Side-chain edits in a minibinder against ArsR

The target is the arsenic resistance operon repressor ArsR from Actinomycetes.

Target sequence: MVREPLGEEAAAELARMFKALSDPVRLRLLSLIASYEGGEACVCDLTGPFDVSQPTISHHLKVLREAGLVGSERRGTWVYYWVLPAALAKLSALLQAGAVPAGAVPAGAGAVPAEAGA

Starting minibinder: MSKNEKALEKAIELAEEFVKKHPLSDEARELLSEILSILIDFVENPNSDEEREEKRKMVINLFFALEDLMPDEADEDVMEIHDYALAVFN

The two are predicted to dock like this:
């Protein structure tokens, strides 16, 4: 499978995600949301672990949501957040593009063929 | 005027400036109205410690919902209203 260079739109999308993640509080928020059973967290669970104000946490969550990293929903009086798995998959795929999978090394690059047919 | 009444007055003033400055969806207007209603009720009525904490949590959640609806250029204004709103419960 040949990977193509990123197009303009894909690069912009991924760049927004990376910019949103370039903050330690936002990384910790994303990790915290992902840690909850069922894959979602209430606002009340997200404000306690941090040494920053609730308005600051609210702003960080908005930045994550606008970057496409989390979803949110108001359920009555309470607001819930969850990590968007498709967003994480896109980031992971880009980062893995720089890795050389074991089977991707060309045979002529000095590698001994590792597999015999099944 | 008590500290809570001063904080409420400021929160209302900032909210009025906010709605004039920013286009708000019906949902955002409803959220802001609900926030102010809770703050006014808190200041005008006696509250147990339990009632205070419950109302404070409701206001925090409503601000999280409001922030999610507003564009980036509104962020500083929303955060300022949020700060004064929380000061009402101090």
């Amino acid at each position: 499978m040949v990977r193509e260079p990123l197009g303009e739109e894909a690069a912009a999308e991924l760049a927004r995600m990376f910019k949103a993640l370039s903050d330690p509080v936002r990384l910790r928020l994303l990790s915290l949301i992902a840690s909850y059973e069922g894959g979602e967290a209430c606002v009340c669970d997200l404000t306690g672990p941090f040494d920053v104000s609730q308005p600051t946490i609210s702003h960080h969550l908005k930045v994550l949501r606008e970057a496409g990293l989390v979803g949110s929903e108001r359920r009555g009086t309470w607001v819930y957040y969850w990590v968007l798995p498709a967003a994480l998959a896109k980031l992971s795929a880009l980062l893995q593009a720089g890795a050389v999978p074991a089977g991707a090394v060309p045979a002529g690059a000095g590698a001994v063929p590792a597999e015999a047919g099944a | 005027m008590s500290k809570n009444e001063k904080a409420l007055e400021k929160a209302i003033e900032l909210a009025e400036e906010f709605v004039k400055k920013h286009p708000l969806s019906d949902e955002a207007r409803e959220l802001l109205s609900e926030i102010l209603s809770i703050l006014i009720d808190f200041v005008e009525n006696p509250n147990s410690d339990e009632e205070r904490e419950e109302k404070r949590k409701m206001v925090i959640n409503l601000f999280f919902a409001l922030e999610d609806l507003m564009p980036d250029e509104a962020d500083e204004d929303v955060m300022e209203i949020h700060d004064y709103a929380l000061a009402v419960f101090n």

All structures and binding outcomes described here are computed predictions, and none has been measured.

The first mutant carries E67->W in the binder's third helix and ranks far higher than the starting design. The start cannot be placed reliably on the target, whereas W67 lies against Q54, P55 and S58 of a target helix. A broad ring probably offers this surface more to rest on than a flexible, charged glutamate does. This mutant becomes the running best.

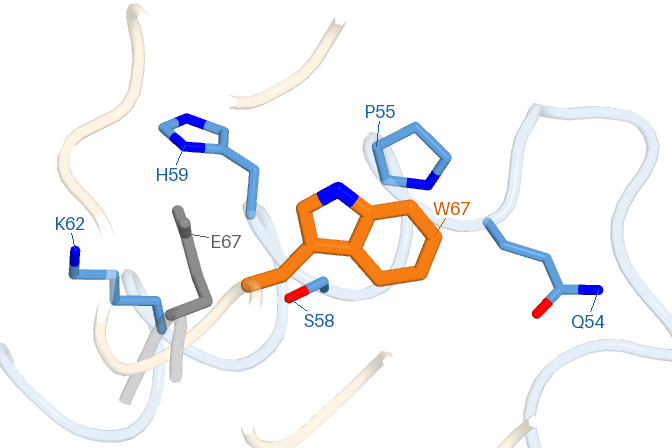
E67->W is shown with the old side chain in gray, the new one in orange, and target residues Q54, P55, S58, H59 and K62 in blue. These views use one predicted model apiece and draw its polar contacts as dashes; the text goes by what most predictions agree on, which may be fewer bonds.

Combining F64->D and W67->M in the same helix has a positive predicted effect. F64 lies among target V43, T47, Q54, I57, S58 and L61; the smaller D64 meets V43 and Y81 and hydrogen-bonds to S58 and Y81, whose hydroxyls suit a carboxylate. M67 keeps target S58 but trades Q54 and P55 for H59 and K62, with a backbone hydrogen bond to K62. Binder M70 also gains a backbone bond to that lysine, and binder D68 reaches target R65, although binder D72 comes near the like-charged target E66. This comparison cannot divide the credit between the edits, and both are carried forward.

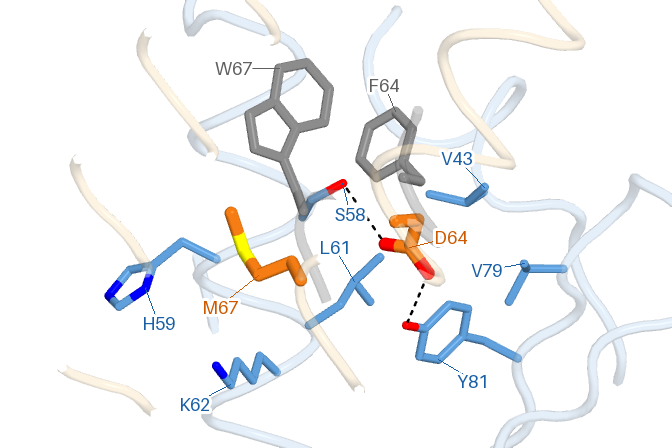
F64->D and W67->M appear with target V43, S58, H59, K62 and Y81.

I60->T, also in the third helix, leaves the ranking about the same. Isoleucine touches target C44 and Q54, while threonine gives up C44 and adds a hydrogen bond to Q54. The polar gain may roughly offset the lost packing. The running best keeps I60.

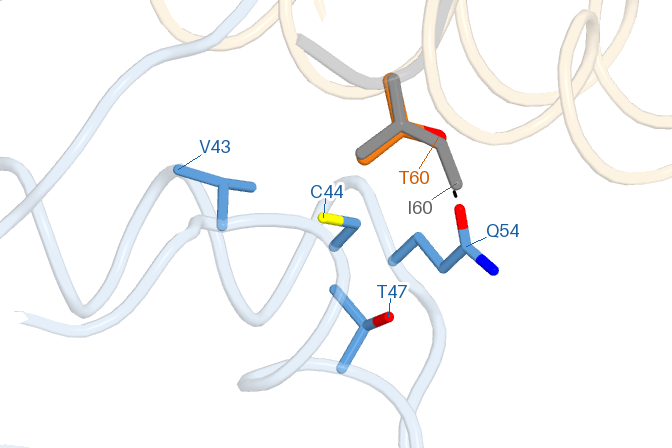
I60->T is shown beside target V43, C44, T47 and Q54.

With D64->F, which restores the original residue while retaining M67, the mutant ranks far lower. The ring regains its broad contact around target V43, I57 and L61, but cannot hydrogen-bond to S58 or Y81, and binder M67 shifts from target H59 and K62 toward Q54. This isolates the value of D64 and suggests that well-placed polar bonds matter more here than bulk.

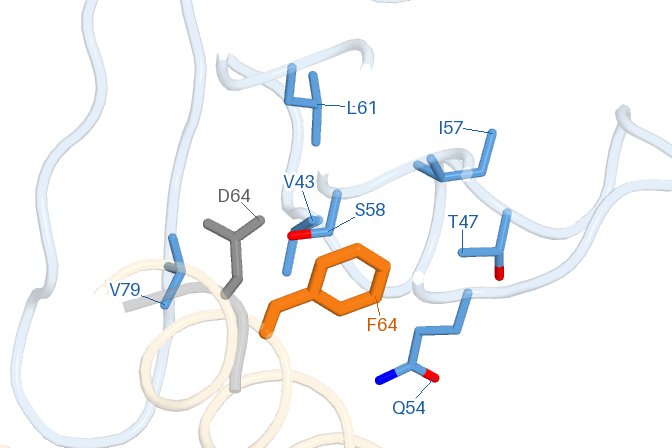
D64->F is drawn among target V43, T47, Q54, I57, S58 and L61.

The third-helix pair N61->S and A65->G is computed to be unfavorable. N61 fits against target V43 and W78 and hydrogen-bonds to the backbone of V79 in a strand. Serine keeps W78 and bonds to the backbone of both T77 and V79, but no longer reaches V43. Position 65 only grazes the target in either form. Binder K57 gains a salt bridge to target D45, while binder E34 loses one to target R74. Neither edit is kept.

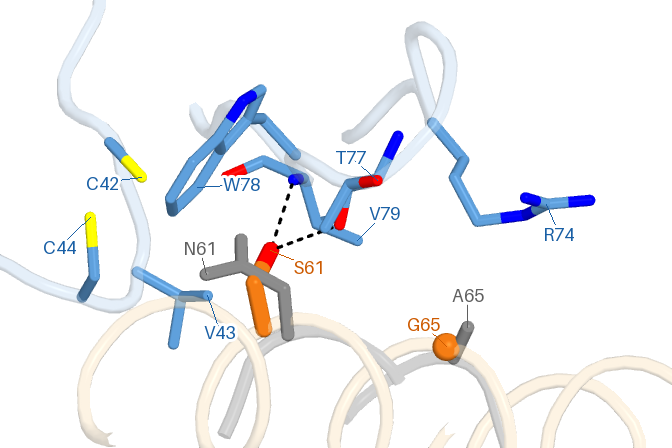
N61->S and A65->G appear with target V43, R74, T77, W78 and V79.

D68->W, toward the end of the third helix, is predicted to be tolerated, with no clear change in rank. Aspartate forms a salt bridge with target R65; tryptophan instead spreads over R65, S72, E73, V79 and Y81 and hydrogen-bonds to Y81. The wider contact seems only to compensate for the lost charge pair, and D68 stays.

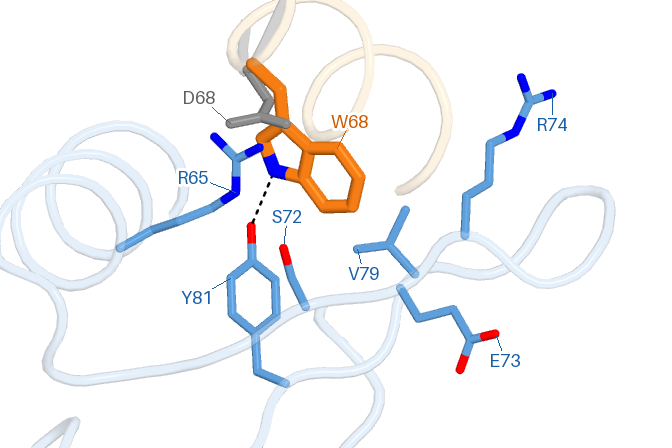
D68->W is shown with target R65, S72, E73, V79 and Y81.

For N61->Q, the predicted effect is strongly negative. Where asparagine engages target V43, W78 and the V79 backbone, the glutamine mutant has no dependable placement at all. The amide is unchanged but extends one methylene farther, so the site probably demands a particular reach as well as a hydrogen-bonding group.

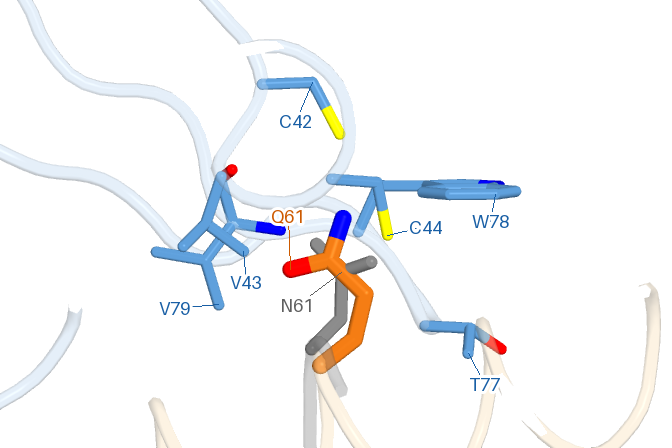
N61->Q is drawn near target V43, T77, W78 and V79.

A mutant with M58->N and M67->N, both in the third helix, ranks far below the running best. M58 normally rests on target T77 and W78, and M67 on S58, H59 and K62; after the edits, the binder's position becomes uncertain. Short polar side chains may fail to fill the space the methionines occupy, though either edit could be responsible.

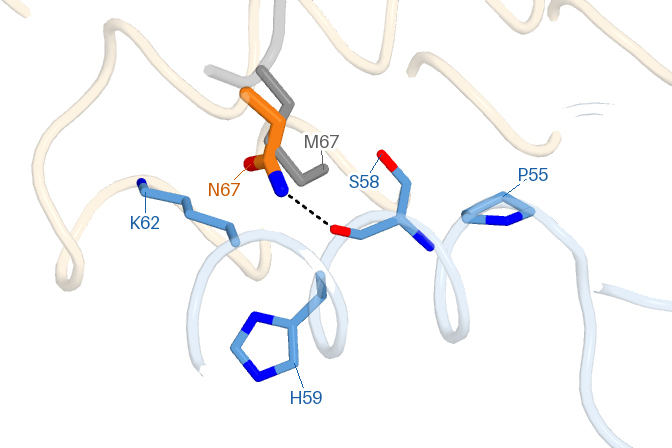
M67->N appears beside target P55, S58, H59 and K62.

Together, N61->I and D64->L are predicted to be severely damaging. No reliable arrangement of the complex emerges. These hydrocarbon side chains cannot replace the hydrogen bonds to target S58, Y81 and the V79 backbone, which is a likely cause, although their separate costs are unknown.

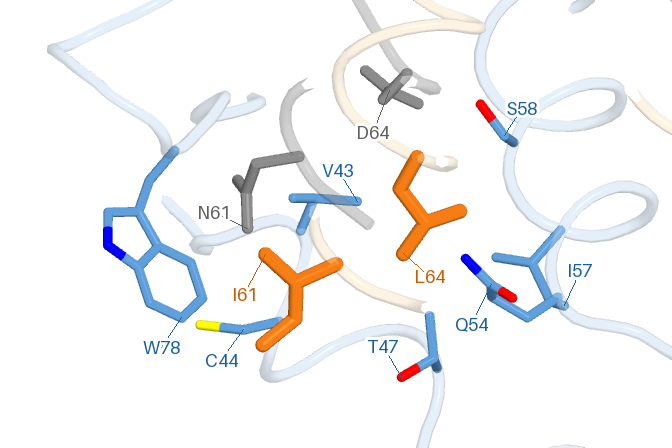
N61->I and D64->L are shown with target V43, C44, Q54, S58 and W78.

On its own, N61->S ranks lower than the running best. Serine again bonds to the target backbone at T77 and V79 and touches W78 while losing V43. The edit is thus unfavorable even without A65->G, and an added hydrogen bond apparently does not make up for the fit of asparagine.

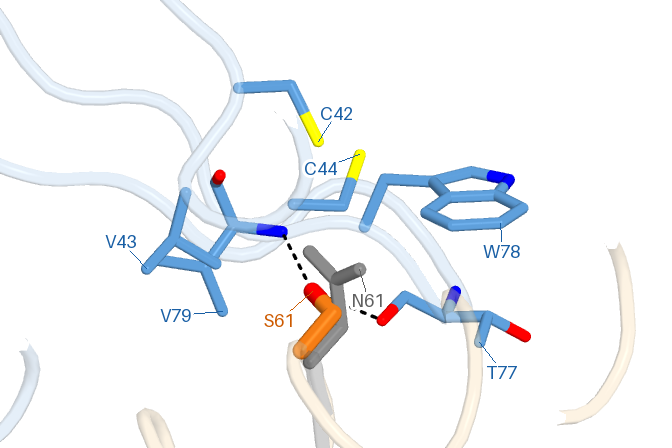
N61->S is drawn with target V43, T77, W78 and V79.

In the binder's fourth helix, L86->T has a negative predicted effect. Leucine leans on target Q54, whereas threonine makes no lasting target contact, and binder E54 also loses touch with target W78. The shorter side chain probably cannot span the gap, and L86 is retained.

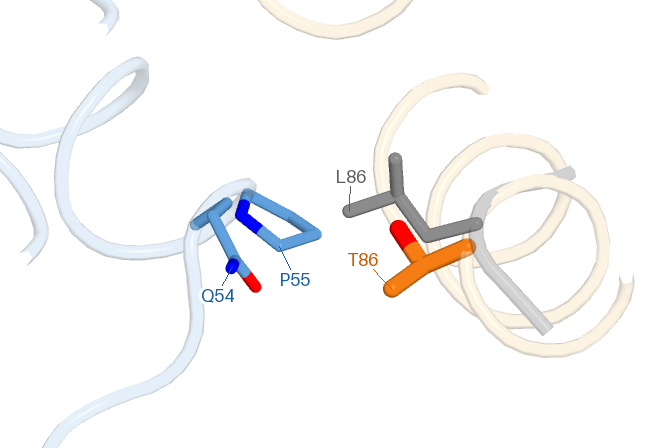
L86->T is shown near target Q54 and P55.

H82->E, one turn earlier in that helix, is predicted to be advantageous. Histidine touches target Q54 and P55; glutamate keeps only P55, while binder M79 gains contact with target T56. The helix may settle more comfortably, but the same M79 contact arises with I60->T without a net gain, so the contacts do not fully explain the result. E82 joins the running best.

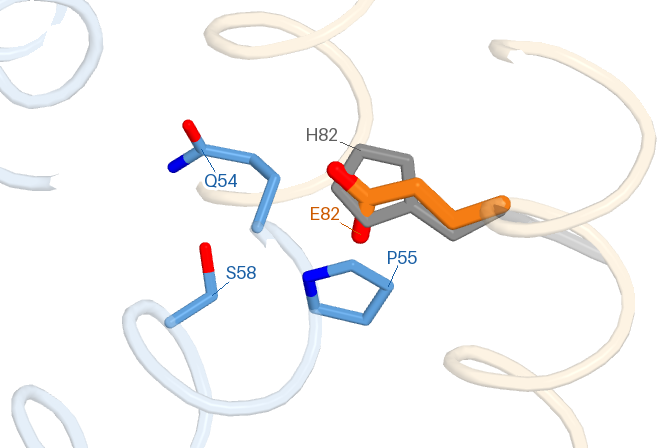
H82->E appears with target Q54, P55 and S58.

Making E82->F and L86->W together is computed to be highly unfavorable. F82 touches target Q54 as well as P55, but W86 loses leucine's hold on Q54 and finds no stable partner, and binder M79 parts from target T56. The large rings may disturb the seating of the fourth helix, though neither can be blamed individually.

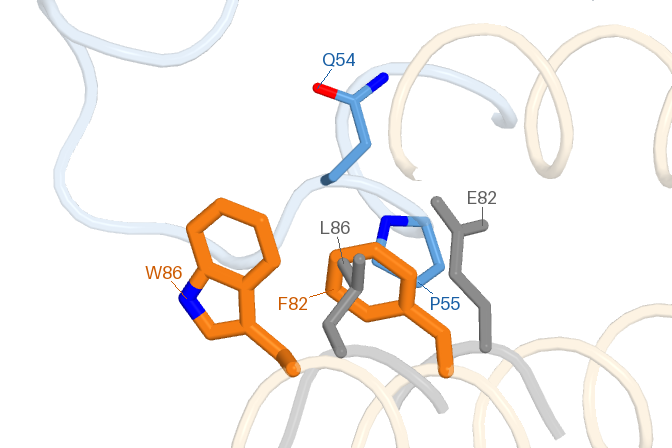
E82->F and L86->W are drawn beside target Q54 and P55.

The mutant pairing D64->T with N90->Q, at the binder's C-terminus, ranks far lower. T64 still touches target V43 and Y81 and bonds to S58, but lacks the hydrogen bond to Y81, which binder D68 now makes. Binder I60 and M79 lose target C44 and T56, respectively. Position 90 has no persistent target contact before or after, so removal of the carboxylate at 64 is the likelier, though unproven, cause.

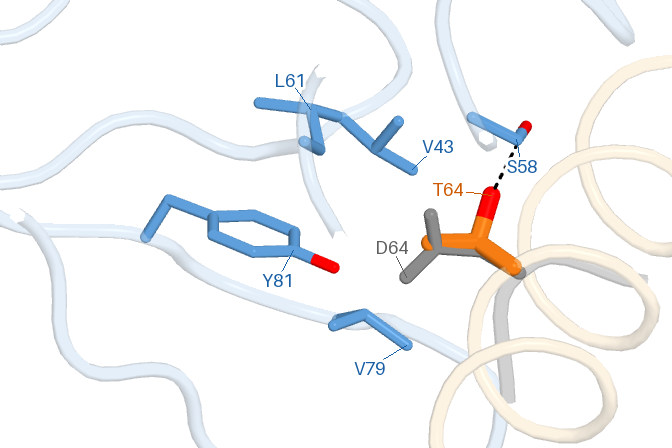
D64->T is shown among target V43, S58, L61, V79 and Y81.

N61->S and A65->G, now made in the running best that carries E82, have a negative predicted effect. S61 once more gains a bond to the target's T77 backbone at the expense of V43, and position 65 only brushes target R74 and V79 as either alanine or glycine. Glycine may also weaken the helix. Both edits are dropped.

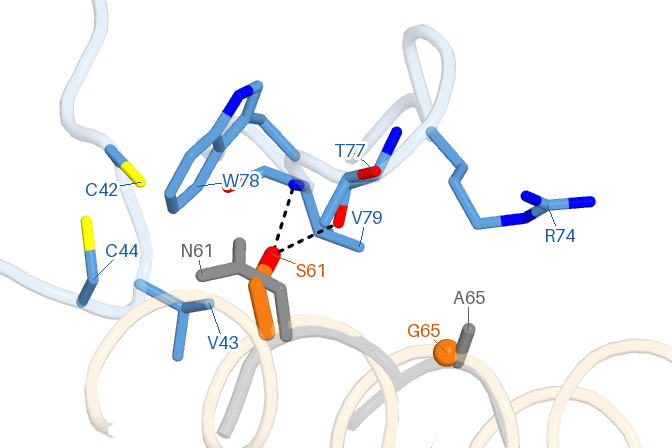
N61->S and A65->G are drawn near target V43, R74, T77, W78 and V79.

D83->F, in the fourth helix, is predicted to be very damaging. Aspartate only skims target S53 and P55, and phenylalanine only P55, so the local contacts explain little. Farther away, binder I60 gains target V43 while binder D64 loses its hydrogen bond to target S58, suggesting a shift that reaches the center of the interface.

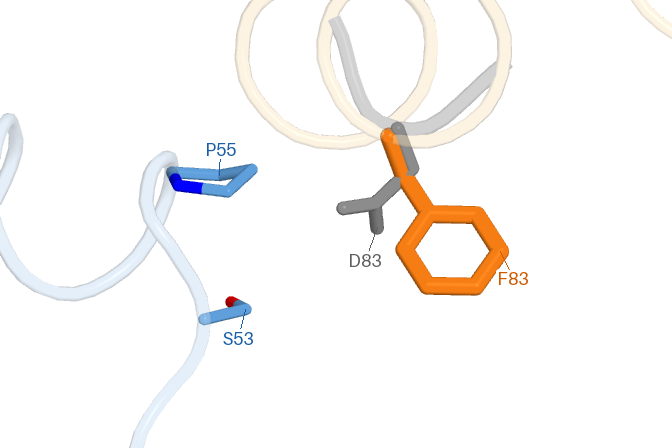
D83->F appears beside target S53 and P55.

The best design overall carries F64->D, E67->M and H82->E relative to the start. It ranks far higher than the starting design, and its interface is predicted with confidence.

Final sequence: MSKNEKALEKAIELAEEFVKKHPLSDEARELLSEILSILIDFVENPNSDEEREEKRKMVINLFDALMDLMPDEADEDVMEIEDYALAVFN

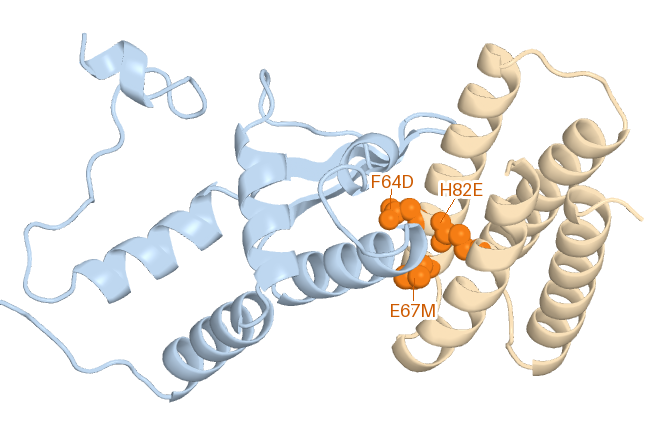
The whole final complex is shown with the target in pale blue, the binder in pale orange, and the side chains that differ from the start as orange spheres.

Against this target, the predictions favor a third helix with short, precisely placed polar side chains: aspartate at 64 for target S58 and Y81, and asparagine at 61 for V43, W78 and the V79 backbone. Hydrophobic side chains flank them, with binder M58 on target T77 and W78, and binder M67 along target S58, H59 and K62, though neither methionine is tested alone. Acidic residues meet the target's basic ones, pairing binder E27 and E34 with R74, binder D68 with R65, and binder D72 and D75 with K62. In the fourth helix, the favored set is M79, E82 and L86, lying along the target helix from Q54 to H59.

There is room for threonine at binder position 60 or tryptophan at 68, without predicted gain. The predictions argue against shortening or lengthening N61, phenylalanine at 64 or 83, and threonine at 86. They also disfavor paired aliphatic residues at 61 and 64, paired asparagines at 58 and 67, paired large aromatics at 82 and 86, and probably threonine at 64.